Engineer: How does a nanobody grip a helical surface where leucines and small residues lie among lysines, arginines and acidic side chains? The target is large ribosomal subunit protein uL18 from Silvanigrellales.

Target sequence: MYRLINRKRIRQLRKMRFWRRRSSDLTKPRLCIFKSNRHIQAQVIDDVKGIVVACASSIEADMKSTGLRGKTMALKVGSLVAERAKNAGVSSVVFDRNGFTYHGRVQVLADSAREAGLQF

Starting nanobody: QVQLVESGGRLVQTGGSLRLSCAASGDTSSINAMGWFRQAPGKEREFVAAILWKRGSAYYADSVAGRFTISRDNAKNTVALQMNSLKPEDTAIYYCAALILYRGGTLTVYWGQGTQVTVSS

Here is the predicted structure of the unmutated complex.
Amino acid sequence: MYRLINRKRIRQLRKMRFWRRRSSDLTKPRLCIFKSNRHIQAQVIDDVKGIVVACASSIEADMKSTGLRGKTMALKVGSLVAERAKNAGVSSVVFDRNGFTYHGRVQVLADSAREAGLQF
Amino acid sequence: QVQLVESGGRLVQTGGSLRLSCAASGDTSSINAMGWFRQAPGKEREFVAAILWKRGSAYYADSVAGRFTISRDNAKNTVALQMNSLKPEDTAIYYCAALILYRGGTLTVYWGQGTQVTVSS
């Protein structure tokens, strides 16, 4: 049975569960994760206004200059997005893993965002 | 604006232990994380370990997991790397790094000058 379950479909099901739970209250911005094998990005999104309040990405030029990658890049992305969100007046969010599991780079990003003072 | 001074690197035998220390000075109030990187001759600098400054969560490269332990002392602004079961592959210059997050949204990495660790067969 496990071999019949597509990993892409499993991630889609996790994404749908998040939105089902969220649909009743959109007033708190969400910290949303985007990742691939090489890159990681985080956005703080105000779903009421439909805008991105803060963003940080491993693709930014300043991120490349340190030679950091993997978990250390996730640490930088989490720290930076949290500071940018706080500068924009957002200190409390809901965490949207965007269907990814909570481990590895996603966990590091979340831990570092909390270290920088973002509450979730 | 932050200075990092490493100490403790020396020659040790395979299987031995060594403790590195790094002291941060200057504008240390904005330290977000500290860590260790290493660079062997002819190789790129690679991540070894990092620790979040306030929360204390630690992260390790796979090659050192279970052998190395990172710790911090917030009162002294120091970070340490306890290295056990050393192998010749661990021979490198070890660099302390500090991640500084300023209130204006500026994120800067500061590096120490490095301390040499040599593991002989």

Analyst: It has to cover the nonpolar patches without stranding the charges beside them. Everything we say about structures and binding is computed, not measured. Numbering runs sequentially along each chain, with no antibody scheme, and every mutation is in the binder.

Engineer: How does predicted affinity change with S57N, in CDR2?

Analyst: It rises, and this becomes the parent sequence. Serine and asparagine both only graze target Asp111, so the contacts don't explain the gain.

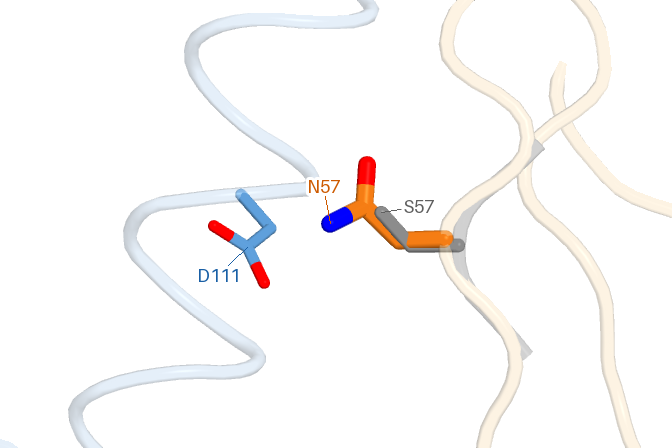
S57N near target Asp111, with the old side chain gray, the new one orange and target residues blue. Throughout, dashed lines are the polar contacts of just the one model drawn; the text goes by what most predictions agree on, which may be fewer bonds.

Engineer: If L99Y in CDR3 were the only difference from the parent sequence, would binding stay the same?

Analyst: No, it is predicted to fall sharply, so Leu99 stays. The leucine rests against target Lys76, whereas tyrosine lies on target Leu75 instead. The larger ring may fit poorly among its present neighbours.

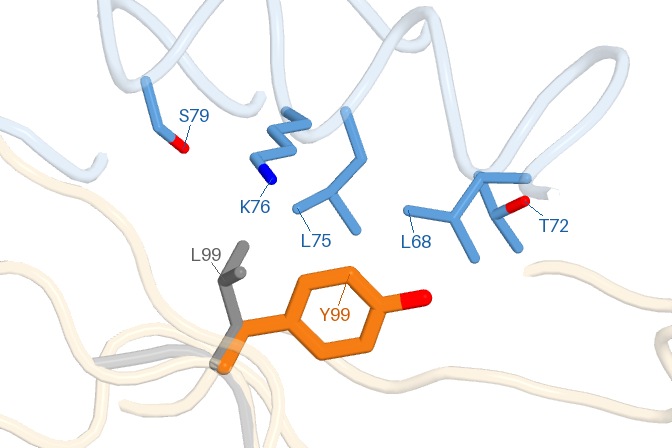
L99Y with target Leu75, Lys76 and Ser79.

Engineer: Is A33G/Y102A/R103Y an improvement?

Analyst: No, it's a large predicted step backward and is dropped. In CDR1, Ala33 covers target Leu75, while glycine makes no lasting contact. CDR3 positions 102 and 103 only brush target Glu83, before and after. The lost methyl group is a plausible cause, but it isn't tested alone.

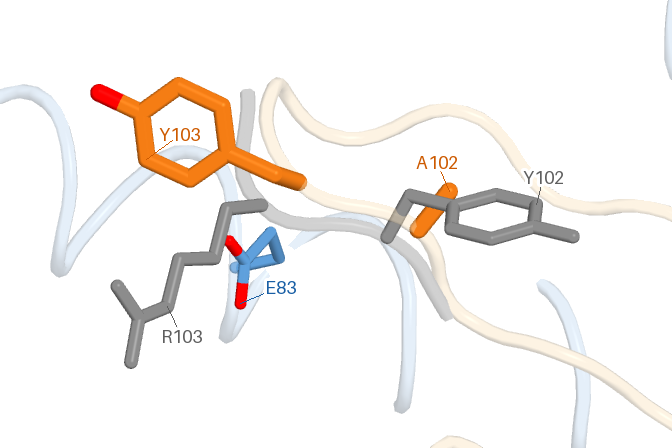
Y102A and R103Y near target Glu83.

Engineer: What happens to binding with N32K/R55Y/L99W/L107H?

Analyst: It is expected to drop steeply, so the parent sequence stands. Lys32 in CDR1 gives up asparagine's hydrogen bond to target Ser79, and binder Lys54 loses one to the backbone of target Glu115. Tyr55 removes a positive charge beside target Arg114, Trp99 adds target Leu75, and His107 reaches target Asp62 and Met63. Those apparent gains don't rescue the combination.

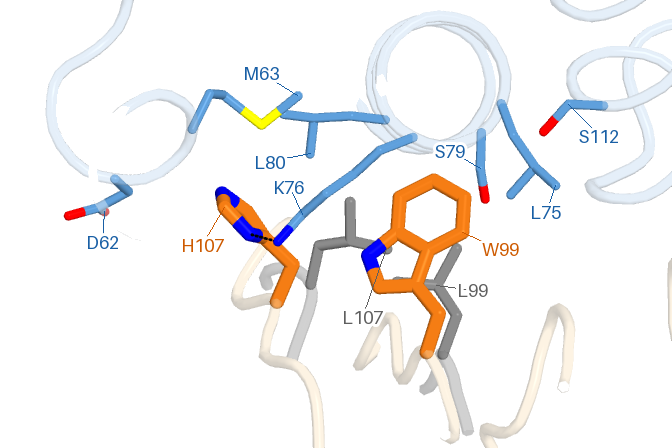
L99W and L107H with target Asp62, Met63, Leu75, Lys76 and Leu80.

Engineer: Does L52I/G104N/L107I strengthen or weaken the complex?

Analyst: It weakens the modelled complex greatly and is discarded. Leu52 in CDR2 spans target Leu75, Asp111, Ser112 and Glu115. Isoleucine, which branches nearer the backbone, misses Asp111, and binder Lys54 again loses its bond to the Glu115 backbone. Ile107 keeps leucine's partners and Asn104 stays peripheral, so I suspect position 52, without proof.

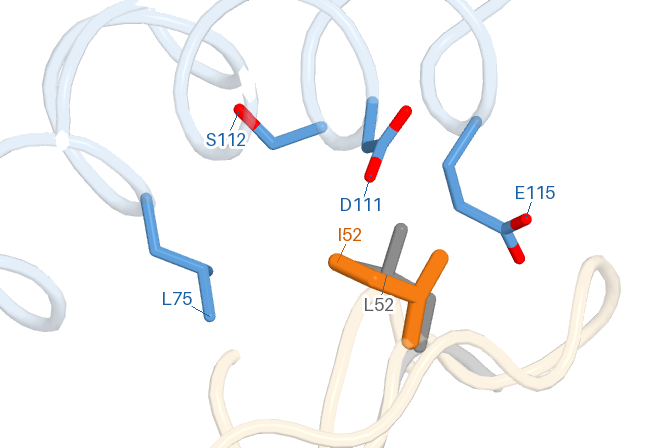
L52I with target Leu75, Asp111, Ser112 and Glu115.

Engineer: What does G105D, in CDR3, do to predicted affinity?

Analyst: It lowers it, so Gly105 stays. Glycine skims target Leu80, Glu83 and Asn87, while aspartate forms a salt bridge with target Arg84. That pairing may not repay the cost of shedding water, approaching Glu83 or restricting the loop.

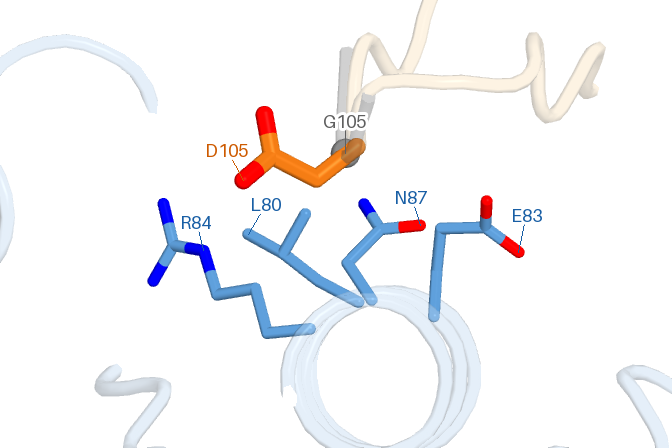
G105D with target Leu80, Glu83, Arg84 and Asn87.

Engineer: With S30N as the only difference, would binding stay the same?

Analyst: Yes, it is predicted to be about the same, and the mutation isn't adopted. Neither residue at this CDR1 position holds any steady contact with the target.

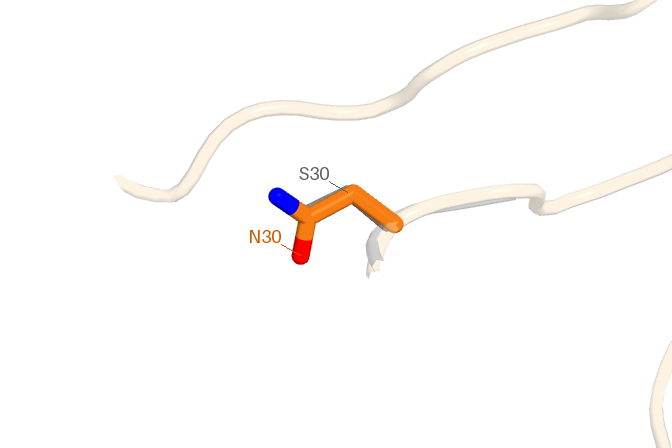
S30N, with no target residue close enough to draw.

Engineer: Is R103K an improvement?

Analyst: No, it's on par in the predictions, so the parent sequence is unchanged. Both side chains are positive, and both barely reach target Glu83.

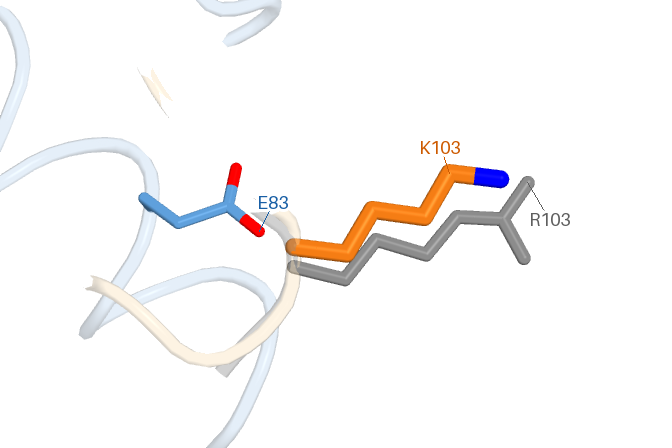
R103K near target Glu83.

Engineer: What happens to binding with K54F/Y59H/L107F?

Analyst: It is expected to go down, and the set is dropped. In CDR2, Phe54 keeps its main-chain bond to target Glu115 but loses lysine's bond to that residue's backbone. His59 preserves tyrosine's hydrogen bond to target Asp111. Phe107 spreads onto target Leu75 and Ser79, while binder Leu99 leaves target Lys76. The ring may be displacing its neighbour, though no mutation is isolated.

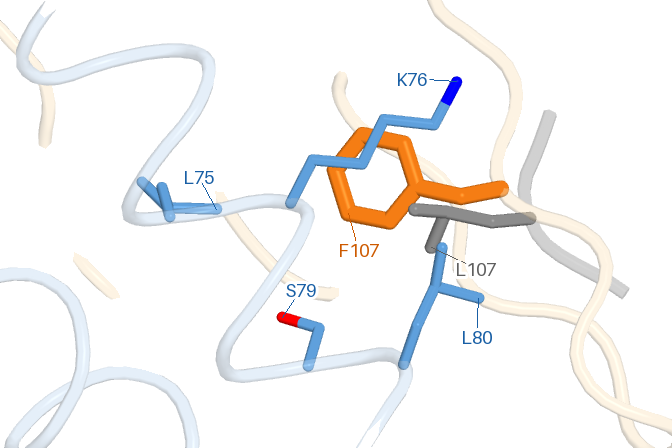
L107F with target Leu75, Lys76, Ser79 and Leu80.

Engineer: Does N32H/L99G/R103K/G104D strengthen or weaken the complex?

Analyst: It strengthens the modelled complex and becomes the parent sequence. Where Asn32 bonds to target Ser79, His32 nestles among target Ser79, Ser112, Glu115 and Ala116, hydrogen-bonding to Ser112. A flat, polar ring plausibly suits those small residues. Gly99 gives up target Lys76, Lys103 gains a main-chain bond to target Asn87, and Asp104 remains marginal. Histidine's new contacts are the broadest, but the credit belongs to the set.

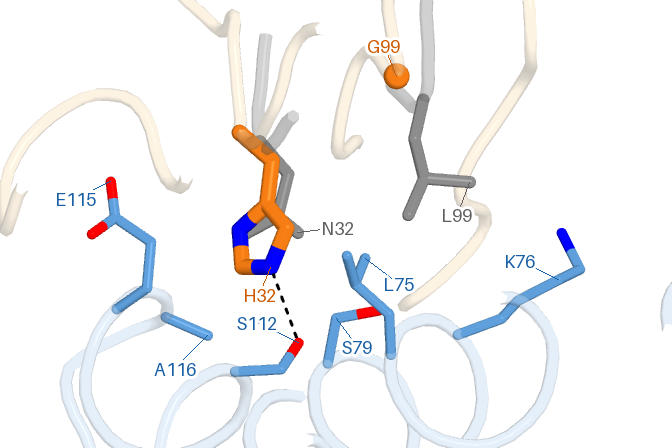
N32H and L99G with target Lys76, Ser79, Ser112, Glu115 and Ala116.

Engineer: How does predicted affinity respond to W53Q/R55G/L101F?

Analyst: It falls sharply, and the set is rejected. In the parent sequence, Trp53 and Arg55 make main-chain bonds to target Glu115, and Leu101 lies across target Ser79, Glu83 and Ala116. The variant has no reliable modelled placement, so I can't say which contacts suffer.

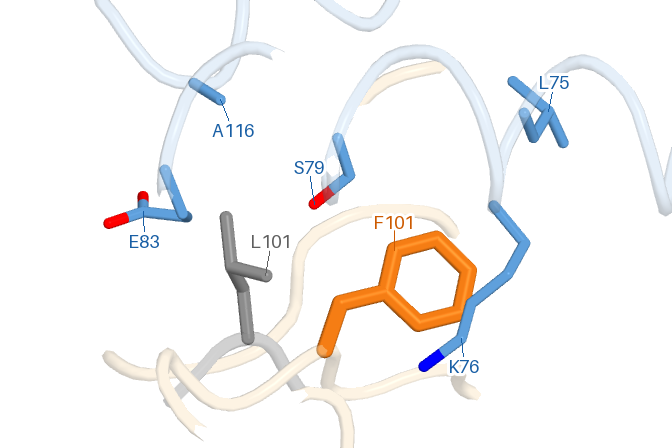
L101F with target Ser79, Glu83 and Ala116.

Engineer: If H32P were the only difference, would binding hold steady?

Analyst: No, a large decrease is predicted, so His32 stays. The binding geometry becomes too uncertain to read. Proline cannot donate histidine's hydrogen bond to target Ser112 and constrains the backbone, and either could matter.

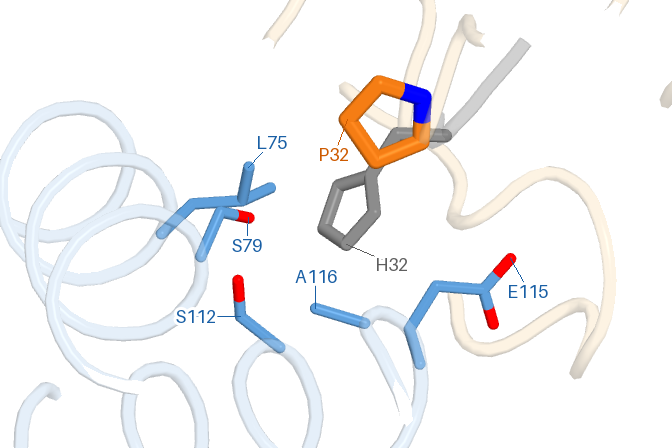
H32P with target Ser79, Ser112, Glu115 and Ala116.

Engineer: Is W53A/L101Y/D104L/G105L an improvement?

Analyst: No, it's predicted to be much worse and isn't kept. Ala53 loses the main-chain bond to target Glu115. Tyr101 bonds to the backbone of target Ser79 but leaves target Ala116, and the new leucines find little to touch. Binder Ala33 also comes off target Leu75, and binder Lys103 off target Asn87, suggesting a disturbance across the loops.

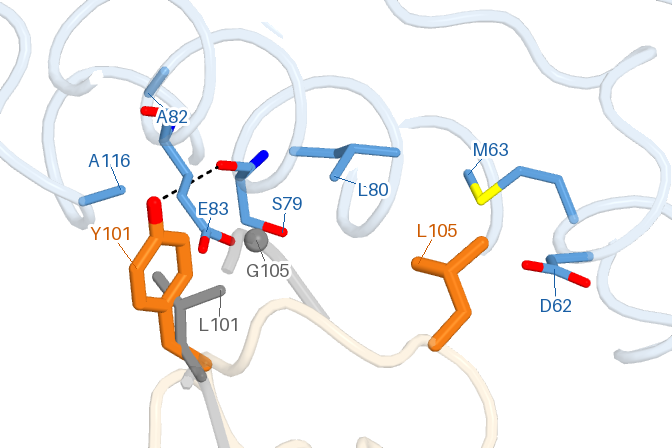
L101Y and G105L with target Ser79, Leu80, Glu83 and Ala116.

Engineer: What happens to binding with H32Q?

Analyst: It is expected to stay put, and the parent sequence keeps histidine. Glutamine still lies against target Ser79, Glu115 and Ala116, and hydrogen-bonds to Ser79 and the backbone of target Ser112. Reach and polarity seem to matter more here than a ring.

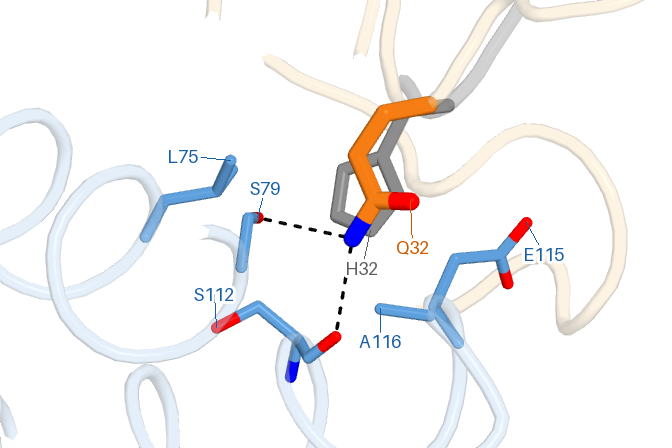
H32Q with target Ser79, Ser112, Glu115 and Ala116.

Engineer: Does H32N/K103Q/L107T strengthen or weaken the complex?

Analyst: It weakens it greatly in the predictions and is set aside. Asn32 only skims target Ser79, Ser112 and Glu115, perhaps being too short. Gln103 retains the main-chain bond to target Asn87. Thr107 hydrogen-bonds to target Lys76 and touches target Leu80, but loses leucine's packing on Lys76. Either loss could contribute.

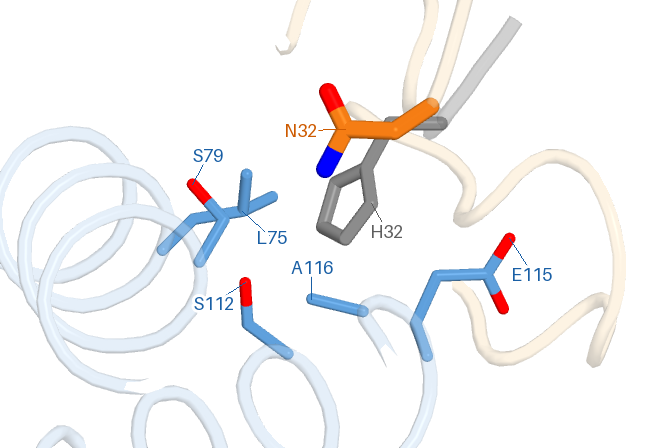
H32N with target Ser79, Ser112, Glu115 and Ala116.

Engineer: What does S30N/G99Y/L107G do to predicted affinity?

Analyst: It raises it, making this the parent sequence. Gly99 has no steady partner, whereas Tyr99 covers target Leu75, Lys76 and Ser79 and hydrogen-bonds to Ser79. Gly107 largely lets go of Lys76, binder Gly105 gains a main-chain bond to target Arg84, and Asn30 stays clear of the target.

Engineer: Why does tyrosine at 99 fare differently than before?

Analyst: The earlier trial retains Leu107, which also occupies target Lys76. Removing that side chain may make room for the ring. That is an inference, since other positions, including 32, differ too.

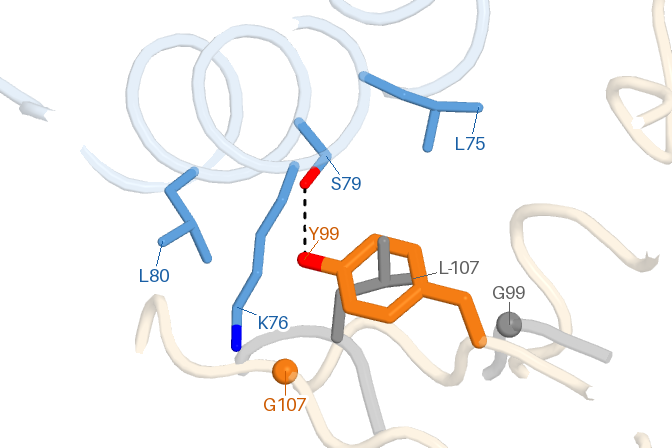
G99Y and L107G with target Leu75, Lys76, Ser79 and Leu80.

Engineer: If H32T/Y59P/G107Y were the only difference, would binding stay the same?

Analyst: No, it is predicted to fall steeply, so the parent sequence stands. No trustworthy arrangement emerges. Threonine is shorter than histidine, proline lacks the hydroxyl Tyr59 can offer target Asp111, and Tyr107 might crowd binder Tyr99, but these effects can't be separated.

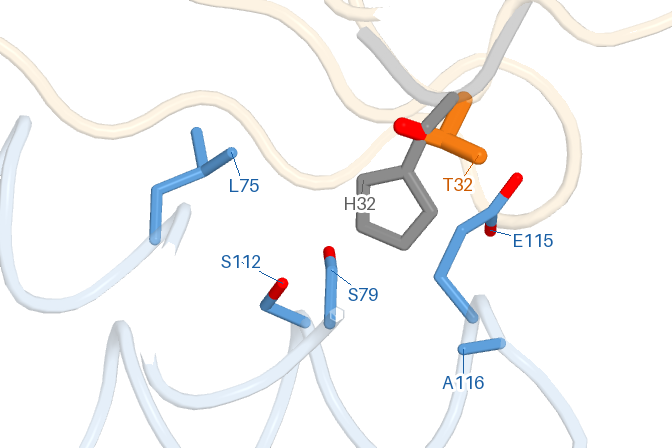
H32T with target Ser79, Ser112, Glu115 and Ala116.

Engineer: Is N57F an improvement?

Analyst: No, it's predicted to be on par, and Asn57 stays. Both residues lean on target Asp111. Binder Trp53 regains a main-chain bond to target Glu115, without a clear benefit.

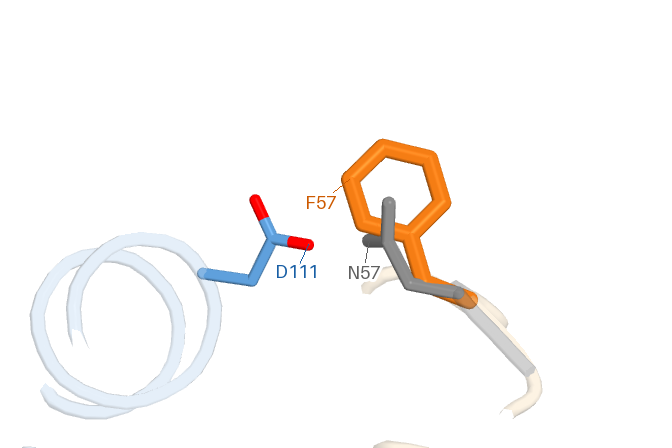
N57F beside target Asp111.

Engineer: Which design comes out best overall?

Analyst: The one carrying S30N/N32H/S57N/L99Y/R103K/G104D/L107G. Its predicted binding is far better than the start's, and its interface is modelled with confidence.

Final nanobody: QVQLVESGGRLVQTGGSLRLSCAASGDTSNIHAMGWFRQAPGKEREFVAAILWKRGNAYYADSVAGRFTISRDNAKNTVALQMNSLKPEDTAIYYCAAYILYKDGTGTVYWGQGTQVTVSS

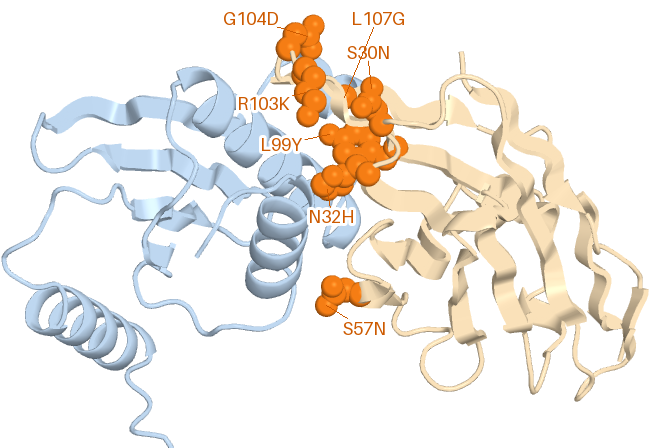
The final complex, with the target pale blue, the binder pale orange and side chains that differ from the start as orange spheres.

Engineer: So what does this target want from a binder?

Analyst: The predictions favor a polar side chain with reach at binder position 32, histidine or glutamine, among target Ser79, Ser112, Glu115 and Ala116. Around target Leu75, they favor nonpolar cover from Ala33 and Leu52, plus Tyr99 when position 107 is glycine. Binder Leu101 lies over target Ser79 and Glu83, and framework Phe37 and Phe47 cover target Leu68 and Thr72.

The favored design also holds target Asp111 with Tyr59 and Asn57, the latter replaceable by phenylalanine. Its main chain bonds to target Glu115 through positions 54 and 55, to Lys71 through 60, to Asn87 through 103 and to Arg84 through 105. Position 30 appears tolerant.

The predictions argue against proline at 32 and aspartate at 105, despite its salt bridge. More tentatively, they disfavor short side chains at 32, larger rings at 101, and bulk at both 99 and 107 together.